The target is a bacterial DUF3592 domain-containing protein.

Target sequence: MRLKNYIIIAVLIYGGVAGVRLGTPYIRNKIFSHEMGIQAHLMNYGTVIRARNRLLDSARGYKVPVNGDNLVVVKDEERGLIRVEAKYSMTVTVPFGLYSYTWYFHPVVLEKIPPKPQRSF

Starting minibinder sequence: RIIIIIIAIDFAEDIIEFLEFIFVDIVYKFFKRRIYREDERRRRRYDRDDEERFRYLERRVRRYRRRIRRYLRYLREILRPILISIIIIIIIA

The two are predicted to dock like this:
Amino acid sequence: MRLKNYIIIAVLIYGGVAGVRLGTPYIRNKIFSHEMGIQAHLMNYGTVIRARNRLLDSARGYKVPVNGDNLVVVKDEERGLIRVEAKYSMTVTVPFGLYSYTWYFHPVVLEKIPPKPQRSF
Amino acid sequence: RIIIIIIAIDFAEDIIEFLEFIFVDIVYKFFKRRIYREDERRRRRYDRDDEERFRYLERRVRRYRRRIRRYLRYLREILRPILISIIIIIIIA
């Protein structure tokens, strides 16, 4: 009677935590992608180096495995585009080590550089 | 015993981290839209130095990050003991 209910509750708790663990890398990627968008927008008025350094700092803060080797930050004024791109993976394991899954992420942000008003002579 | 407490802490940390990241995602989405709209309005006024726009936007982003960190600290302080207690009660009961 109570043992059956206890087993059901234990299975639900385990499934919930397993789901949370499997889903956390997805949310981390979404947060980092938002930061990529903010830094891409700031790059219109700042430097590429400053934006790159801020993104590396943010990756450390959100525990995203992004470093100088897998982060691309480019301001292409010829095409009028800012491109911020990262490629990385995150491996997660459910409680008790019964299953492991590897997330593969390739977030890309493109920001259009607005034409700068030409000052009169 | 000790094992149950360790499991409860581990589960609580996973749940808290997930909730914190969901909160951050929602807040980022809201503030990102606000920053873009505010920058668009200022751009329409023209005659702005790029350095002035950068300093303004960076200051807004910095305030937003500081506010997020403050909310996360309060959230963690409140939720952590509650979740650990709930998980321990369920496991023991």

All structures and outcomes here are computed predictions, not laboratory measurements.

Problem: Binder Phe11 rests on target Ile13, Val17 and Pro95, while binder Arg43 hydrogen-bonds to target Tyr45 and touches Pro114. What follows from changing phenylalanine 11 to leucine and arginine 43 to lysine?

Solution: Predicted affinity decreases, and the starting design remains the running best. No reliable binding arrangement emerges, so the new contacts are unknown and neither mutation can be singled out.

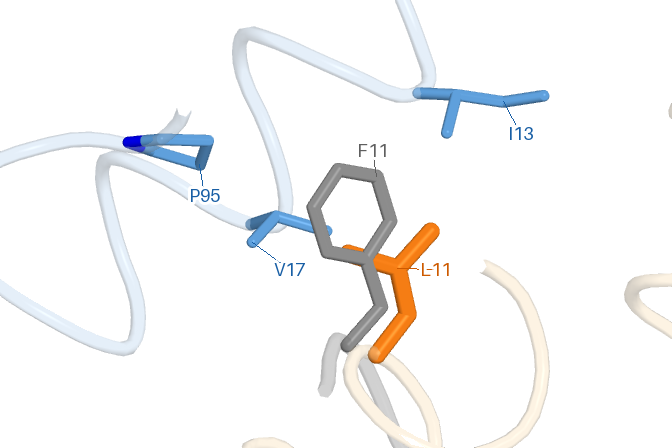
Phenylalanine 11 to leucine beside target Ile13, Val17 and Pro95, with the old side chain gray, the new one orange and target residues blue. Here and below, any dashes link polar atoms that lie close in one sampled model; the text follows the consensus of the predictions, so the two can differ.

Problem: Binder Leu72 has no steady contact with the target. Does leucine 72 to serine matter?

Solution: Predicted binding is stronger, making this the running best. Ser72 also stays clear of the target, although binder Lys29 now touches target His34. Any benefit is presumably indirect.

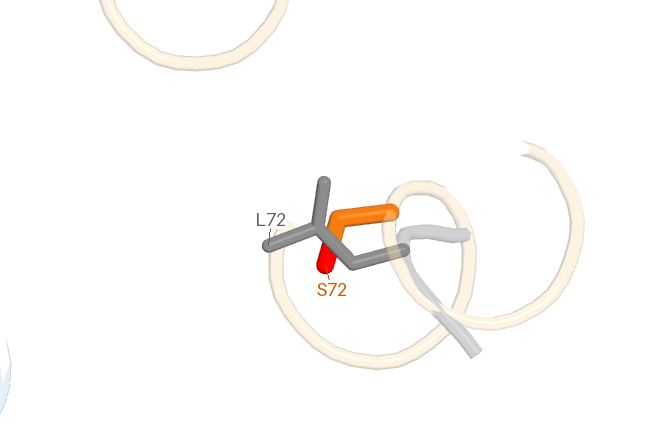
Leucine 72 to serine, with no target residue near enough to draw.

Problem: Binder Asp10 and Glu17 form salt bridges with target Arg21 and Arg28, respectively. How do aspartate 10 to serine and glutamate 17 to leucine fare?

Solution: The pair is expected to hurt and is dropped. The new residues only graze the arginines, and contacts with target Tyr6, Ile13 and Pro95 are lost elsewhere. Removing both charge pairs probably loosens this end of the interface.

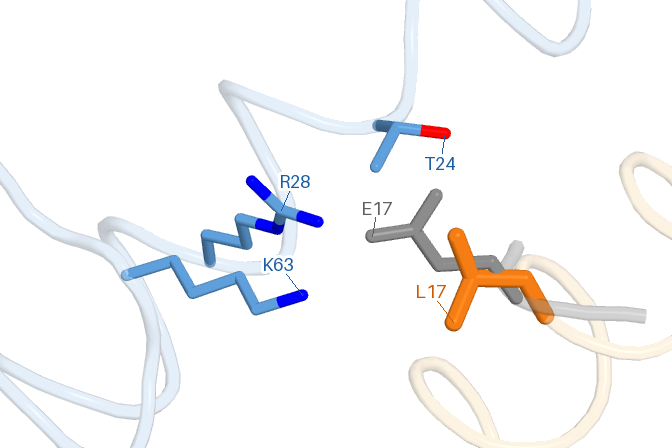
Glutamate 17 to leucine near target Thr24, Arg28 and Lys63.

Problem: Binder Asp25 touches target Lys30 and hydrogen-bonds to His34. Binder Val27 has no steady partner, and binder Arg53 lies against target Tyr45. What about aspartate 25 to histidine, valine 27 to asparagine and arginine 53 to glutamine?

Solution: The modelled interface improves, and all three join the running best. His25 keeps the hydrogen bond and packs against target Lys30, Ile31 and His34. Asn27 stays free and Gln53 still meets target Tyr45, while binder Phe54 loses target Leu42. The histidine ring's broader contact may help, but its effect is not isolated.

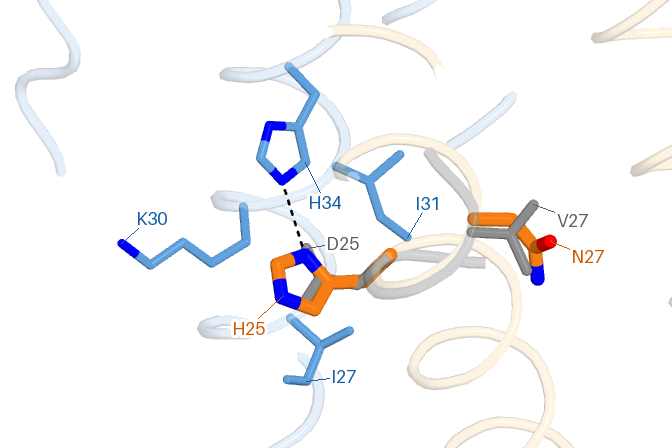
Aspartate 25 to histidine and valine 27 to asparagine, with target Ile27, Lys30, Ile31 and His34.

Problem: Binder Ile15 grazes target Val20, and binder Phe21 covers target Thr24, Ile27, Arg28 and Ile31. What do isoleucine 15 to valine and phenylalanine 21 to glutamine do?

Solution: Predicted affinity is about the same, so neither is kept. Val15 still grazes target Val20, and Gln21 retains only target Ile31. Among other shifts, binder Phe18 picks up target Ile27, which may compensate. The ring at binder position 21 seems dispensable.

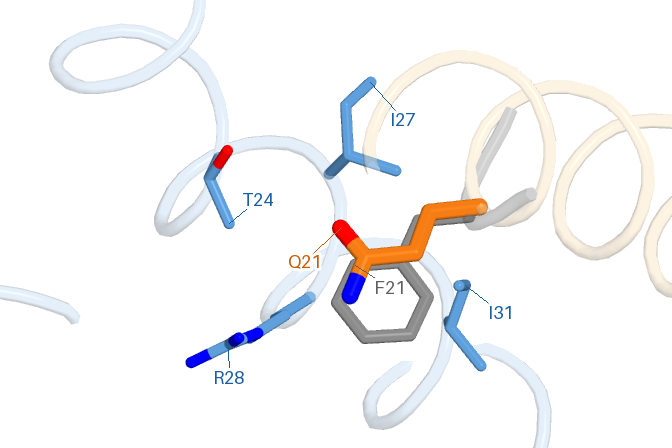
Phenylalanine 21 to glutamine beside target Thr24, Ile27, Arg28 and Ile31.

Problem: Binder Asp14 lies against target Arg21 and forms a salt bridge with it. What is the effect of aspartate 14 to glutamate?

Solution: The mutation is predicted to impair binding and is discarded. Glu14 keeps the bridge but not the packing, and binder Asp10 loses its own bridge to that arginine. The extra methylene probably upsets a geometry that lets both acids share one partner.

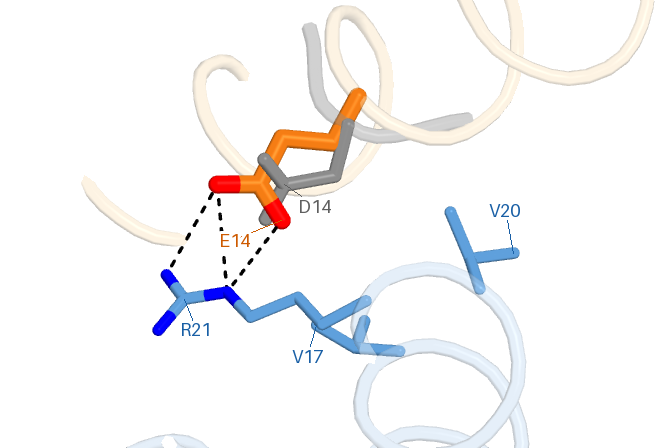
Aspartate 14 to glutamate near target Val17, Val20 and Arg21.

Problem: Binder Phe18 sits over target Val20, Gly23 and Thr24, and binder Arg43 meets target Tyr45 and Pro114. How does a round with phenylalanine 18 to leucine and arginine 43 to alanine turn out?

Solution: Predicted binding is weaker, and the running best stands. Leu18 misses target Gly23, and Ala43 holds no steady contact. A ring may better fill the space that glycine leaves on the target helix, though either mutation could be responsible.

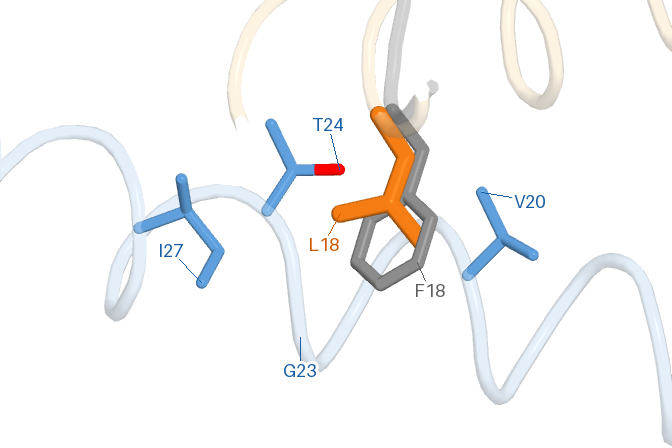
Phenylalanine 18 to leucine beside target Val20, Gly23, Thr24 and Ile27.

Problem: Binder Arg43 still hydrogen-bonds to target Tyr45 and touches Pro114. What happens with arginine 43 to phenylalanine alone?

Solution: The modelled interface holds level, and arginine stays. Phe43 packs against target Tyr45, Pro114 and Lys116, so added surface contact may offset the missing hydrogen bond.

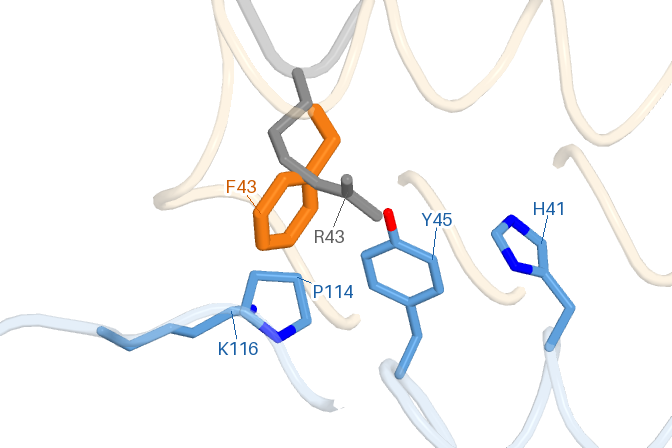
Arginine 43 to phenylalanine among target His41, Tyr45, Pro114 and Lys116.

Problem: Binder Asp39 touches and hydrogen-bonds to target His41 and Tyr45. Binder Arg65 pairs with target Glu35 near the like-charged Arg54, and binder Ile90 touches target Ile13. What comes of aspartate 39 to lysine, arginine 65 to alanine and isoleucine 90 to valine?

Solution: Predicted affinity decreases sharply, and the set is rejected. The binder adopts a different pose, where Lys39 and Val90 lack steady partners and Ala65 touches target Tyr62. Losing several anchors at once may explain the move.

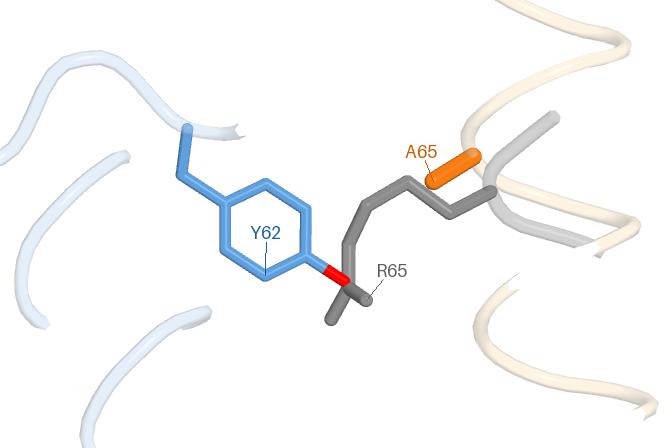
Arginine 65 to alanine near target Tyr62, with the old binder laid onto the new pose.

Problem: Binder Gln53 rests against target Tyr45. How does glutamine 53 to tyrosine compare?

Solution: Predicted binding is essentially unchanged, so glutamine remains. Tyr53 meets the same partner, while binder Tyr28 loses its hydrogen bond to target Glu35. A ring here apparently adds little.

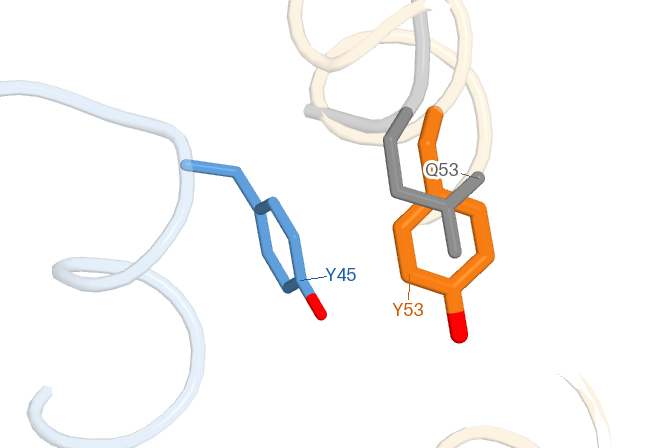
Glutamine 53 to tyrosine beside target Tyr45.

Problem: Binder Tyr28 touches target Ile31 and His34 and hydrogen-bonds to Glu35. Binder Asp39 hydrogen-bonds to target His41 and Tyr45. What results from tyrosine 28 to leucine and aspartate 39 to tyrosine?

Solution: The pair is expected to make little difference and is not kept. Leu28 touches target His34 and Glu35, while Tyr39 spreads over target His41, Asn44, Tyr45 and Pro114. Binder Tyr36 and Arg43 also lose hydrogen bonds, so wider packing may be balancing lost polar contacts.

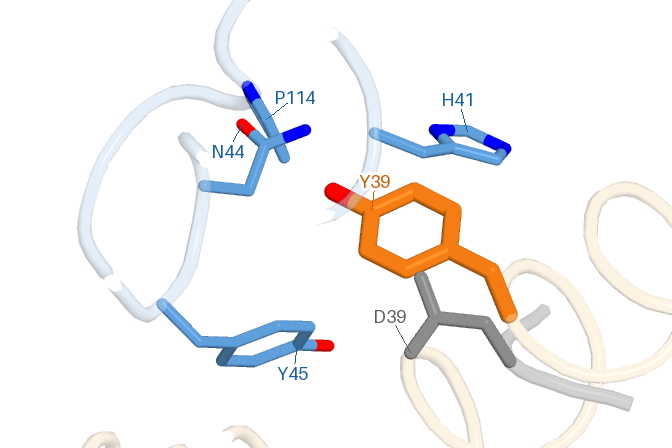
Aspartate 39 to tyrosine among target His41, Asn44, Tyr45 and Pro114.

Problem: Binder Phe18 covers target Val20, Gly23 and Thr24, whereas binder Arg69 has no steady partner. What do phenylalanine 18 to threonine and arginine 69 to glutamate bring?

Solution: The modelled interface deteriorates, and both are dropped. Thr18 touches target Val20 and hydrogen-bonds to Thr24 but misses Gly23, while Glu69 stays free. As with leucine, the missing ring is a plausible cause, though again a second mutation is present.

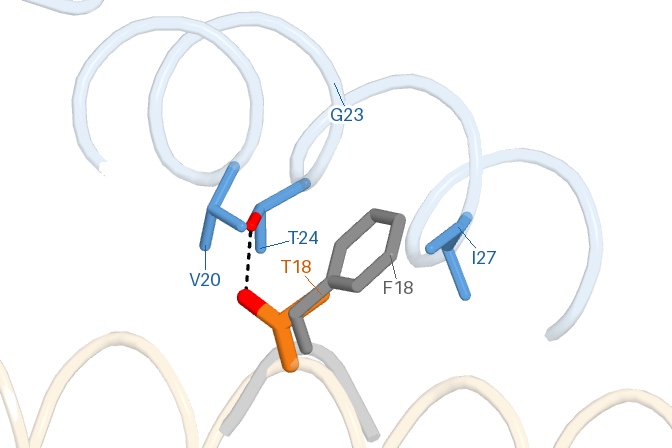
Phenylalanine 18 to threonine beside target Val20, Gly23, Thr24 and Ile27.

Problem: Binder Phe31 touches target Ile38, binder Leu57 touches target Leu42 and Tyr45, and binder Arg65 pairs with target Glu35. How do phenylalanine 31 to tyrosine, leucine 57 to phenylalanine and arginine 65 to lysine perform?

Solution: Together they are expected to hurt, so none is retained. Tyr31 loses its contact, Phe57 trades target Tyr45 for His41, and Lys65 preserves the salt bridge. The bulkier side chains may fit this hydrophobic patch less well.

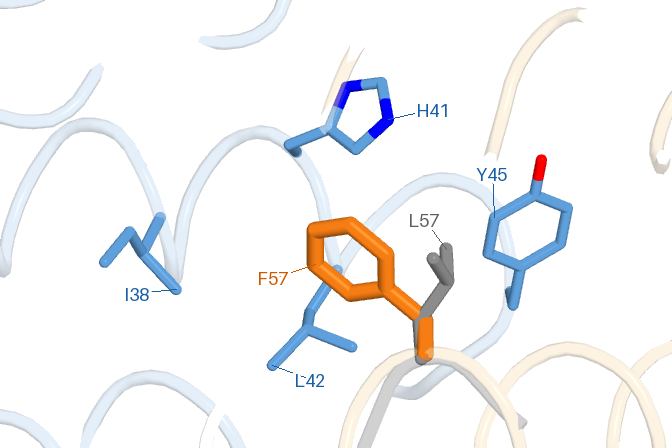
Leucine 57 to phenylalanine near target Ile38, His41, Leu42 and Tyr45.

Problem: Binder Glu17 pairs with target Arg28, binder Phe54 lies across target Tyr45, Gly46 and Arg50, and binder Ile90 touches target Ile13. What follows from glutamate 17 to aspartate, phenylalanine 54 to valine and isoleucine 90 to tyrosine?

Solution: Predicted binding is far weaker, leaving the running best in place. Asp17 and Tyr90 have no steady contacts, and Val54 keeps only target Tyr45. Aspartate is probably too short for the bridge and valine too small for the patch, but their shares are unknown.

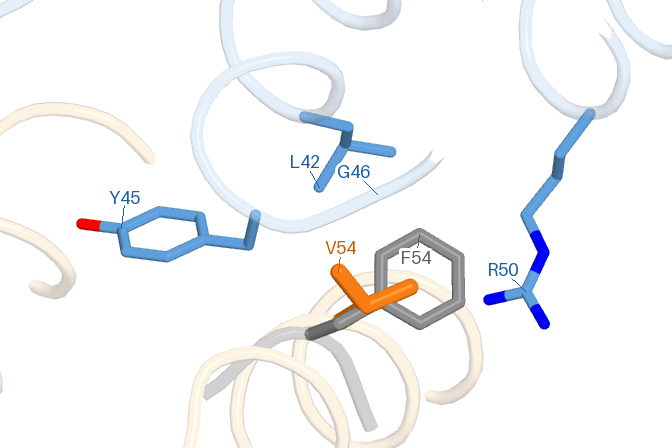
Phenylalanine 54 to valine near target Leu42, Tyr45, Gly46 and Arg50.

Problem: Binder Tyr36 hydrogen-bonds to the backbone of target Gly37 and touches His41. What does tyrosine 36 to methionine do?

Solution: Predicted affinity hardly moves, and tyrosine stays. Met36 packs against both target residues, suggesting that a flexible nonpolar chain can stand in without the hydrogen bond.

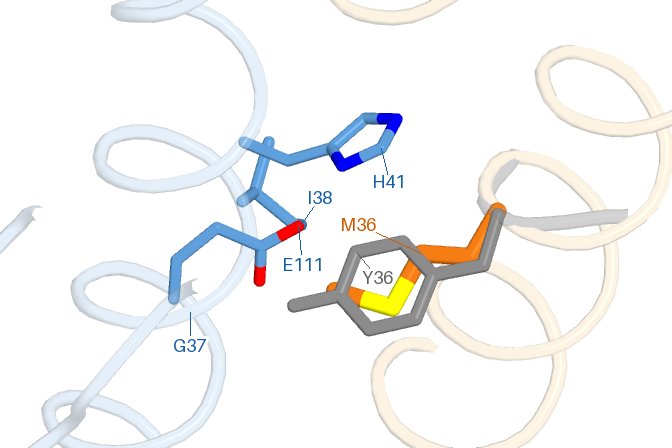
Tyrosine 36 to methionine near target Gly37, Ile38, His41 and Glu111.

Problem: Binder Ile35 only grazes target His41, while binder Asp39 hydrogen-bonds to target His41 and Tyr45. How does a round with isoleucine 35 to phenylalanine and aspartate 39 to serine go?

Solution: The pair is predicted to improve binding and enters the running best. Phe35 reaches target Ile38, His41 and Leu42, Ser39 keeps the hydrogen bond to His41, and binder Phe54 regains target Leu42. The ring plausibly fills underused space, although serine may also contribute.

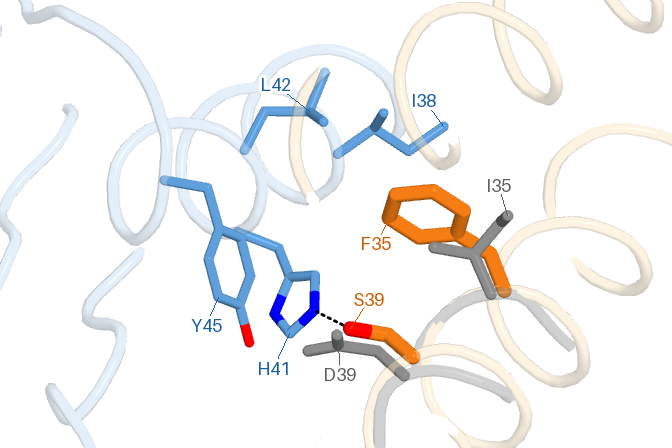
Isoleucine 35 to phenylalanine and aspartate 39 to serine, with target Ile38, His41, Leu42 and Tyr45.

Problem: Binder Arg1 has no steady partner, and binder Phe21 covers target Thr24, Ile27, Arg28 and Ile31. What about arginine 1 to serine with phenylalanine 21 to leucine?

Solution: Predicted affinity increases, and both are carried forward. Ser1 stays free, Leu21 keeps all those partners except target Thr24, and binder Phe11 gains target Phe96. Leucine may sit more comfortably by the two isoleucines, but the contacts do not settle the cause.

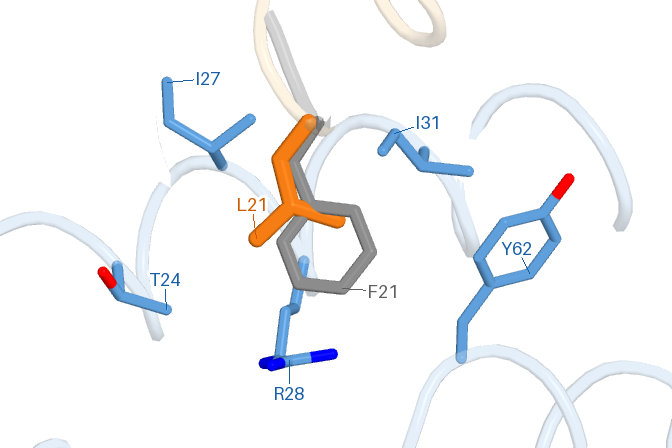
Phenylalanine 21 to leucine near target Thr24, Ile27, Arg28, Ile31 and Tyr62.

Problem: Binder Ile4 makes no lasting target contact. Does isoleucine 4 to leucine matter?

Solution: The modelled interface is comparable, so isoleucine remains. Leu4 likewise has no steady partner, and binder Tyr28 gains a contact with target Tyr62 without evident benefit.

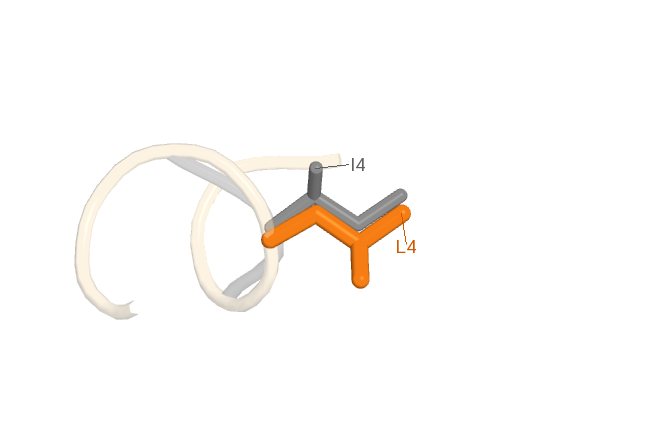
Isoleucine 4 to leucine, with no target residue near enough to draw.

Problem: Binder Lys29 touches target His34, and binder Ile68 has no steady partner. What comes of lysine 29 to glutamate and isoleucine 68 to leucine?

Solution: Predicted binding stays about level, and neither is adopted. Glu29 keeps the contact and adds a hydrogen bond to target His34, while Leu68 stays free. That histidine already has binder partners, so another bond may add little.

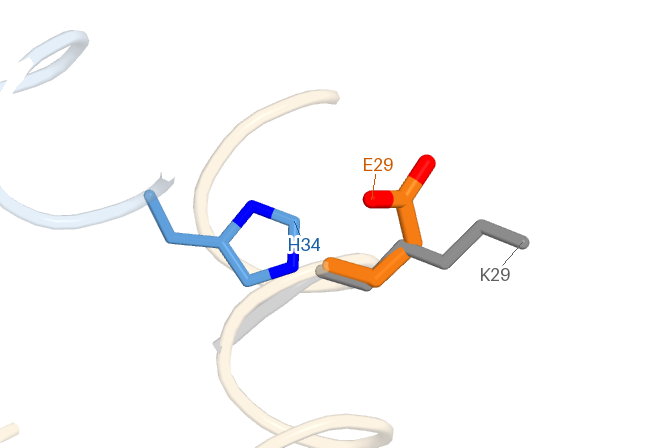
Lysine 29 to glutamate beside target His34.

The best design overall comes from the round that introduces binder Ser1 and Leu21, and it also carries His25, Asn27, Phe35, Ser39, Gln53 and Ser72. Its interface is modelled with confidence, and its predicted binding is far stronger than the starting design's.

Final sequence: SIIIIIIAIDFAEDIIEFLELIFVHINYKFFKRRFYRESERRRRRYDRDDEEQFRYLERRVRRYRRRIRRYSRYLREILRPILISIIIIIIIA

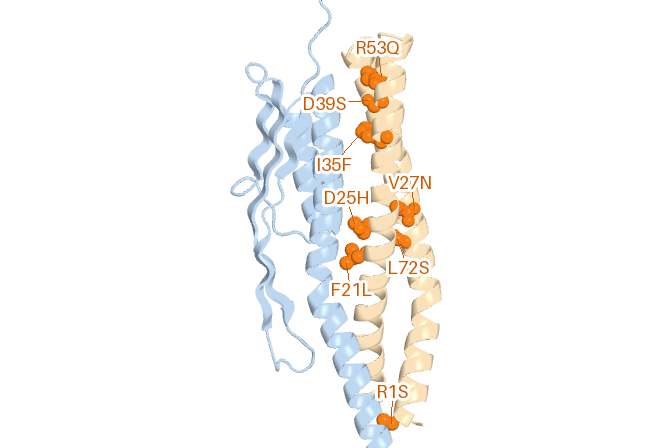
The whole final complex, with the target pale blue, the binder pale orange and side chains that differ from the start as orange spheres.

The predictions favor a binder whose first helix follows the target's helical surface with matched acids and hydrophobic side chains. Target Arg21 is best met by binder Asp10 and Asp14, and target Arg28 by the longer Glu17. Rings suit binder position 11, over target Ile13, Val17, Pro95 and Phe96, and position 18, over target Val20, Gly23 and Thr24. Leucine suffices at binder position 21, and binder His25 offers both packing and a hydrogen bond to target His34.

Farther along, the predictions favor covering target Ile38, His41, Leu42 and Tyr45 with binder Phe31, Phe35, Phe54 and Leu57, while binder Ser39 hydrogen-bonds to target His41 and binder Arg65 pairs with target Glu35. Binder positions 36, 43 and 53 each tolerate a quite different side chain. The models discourage removing the acids, lengthening binder Asp14 or shortening Glu17, shrinking the rings at binder positions 11, 18 and 54, and stripping several anchors together. Apart from the Asp14 result, these cautions rest on combined mutations, so individual contributions remain uncertain.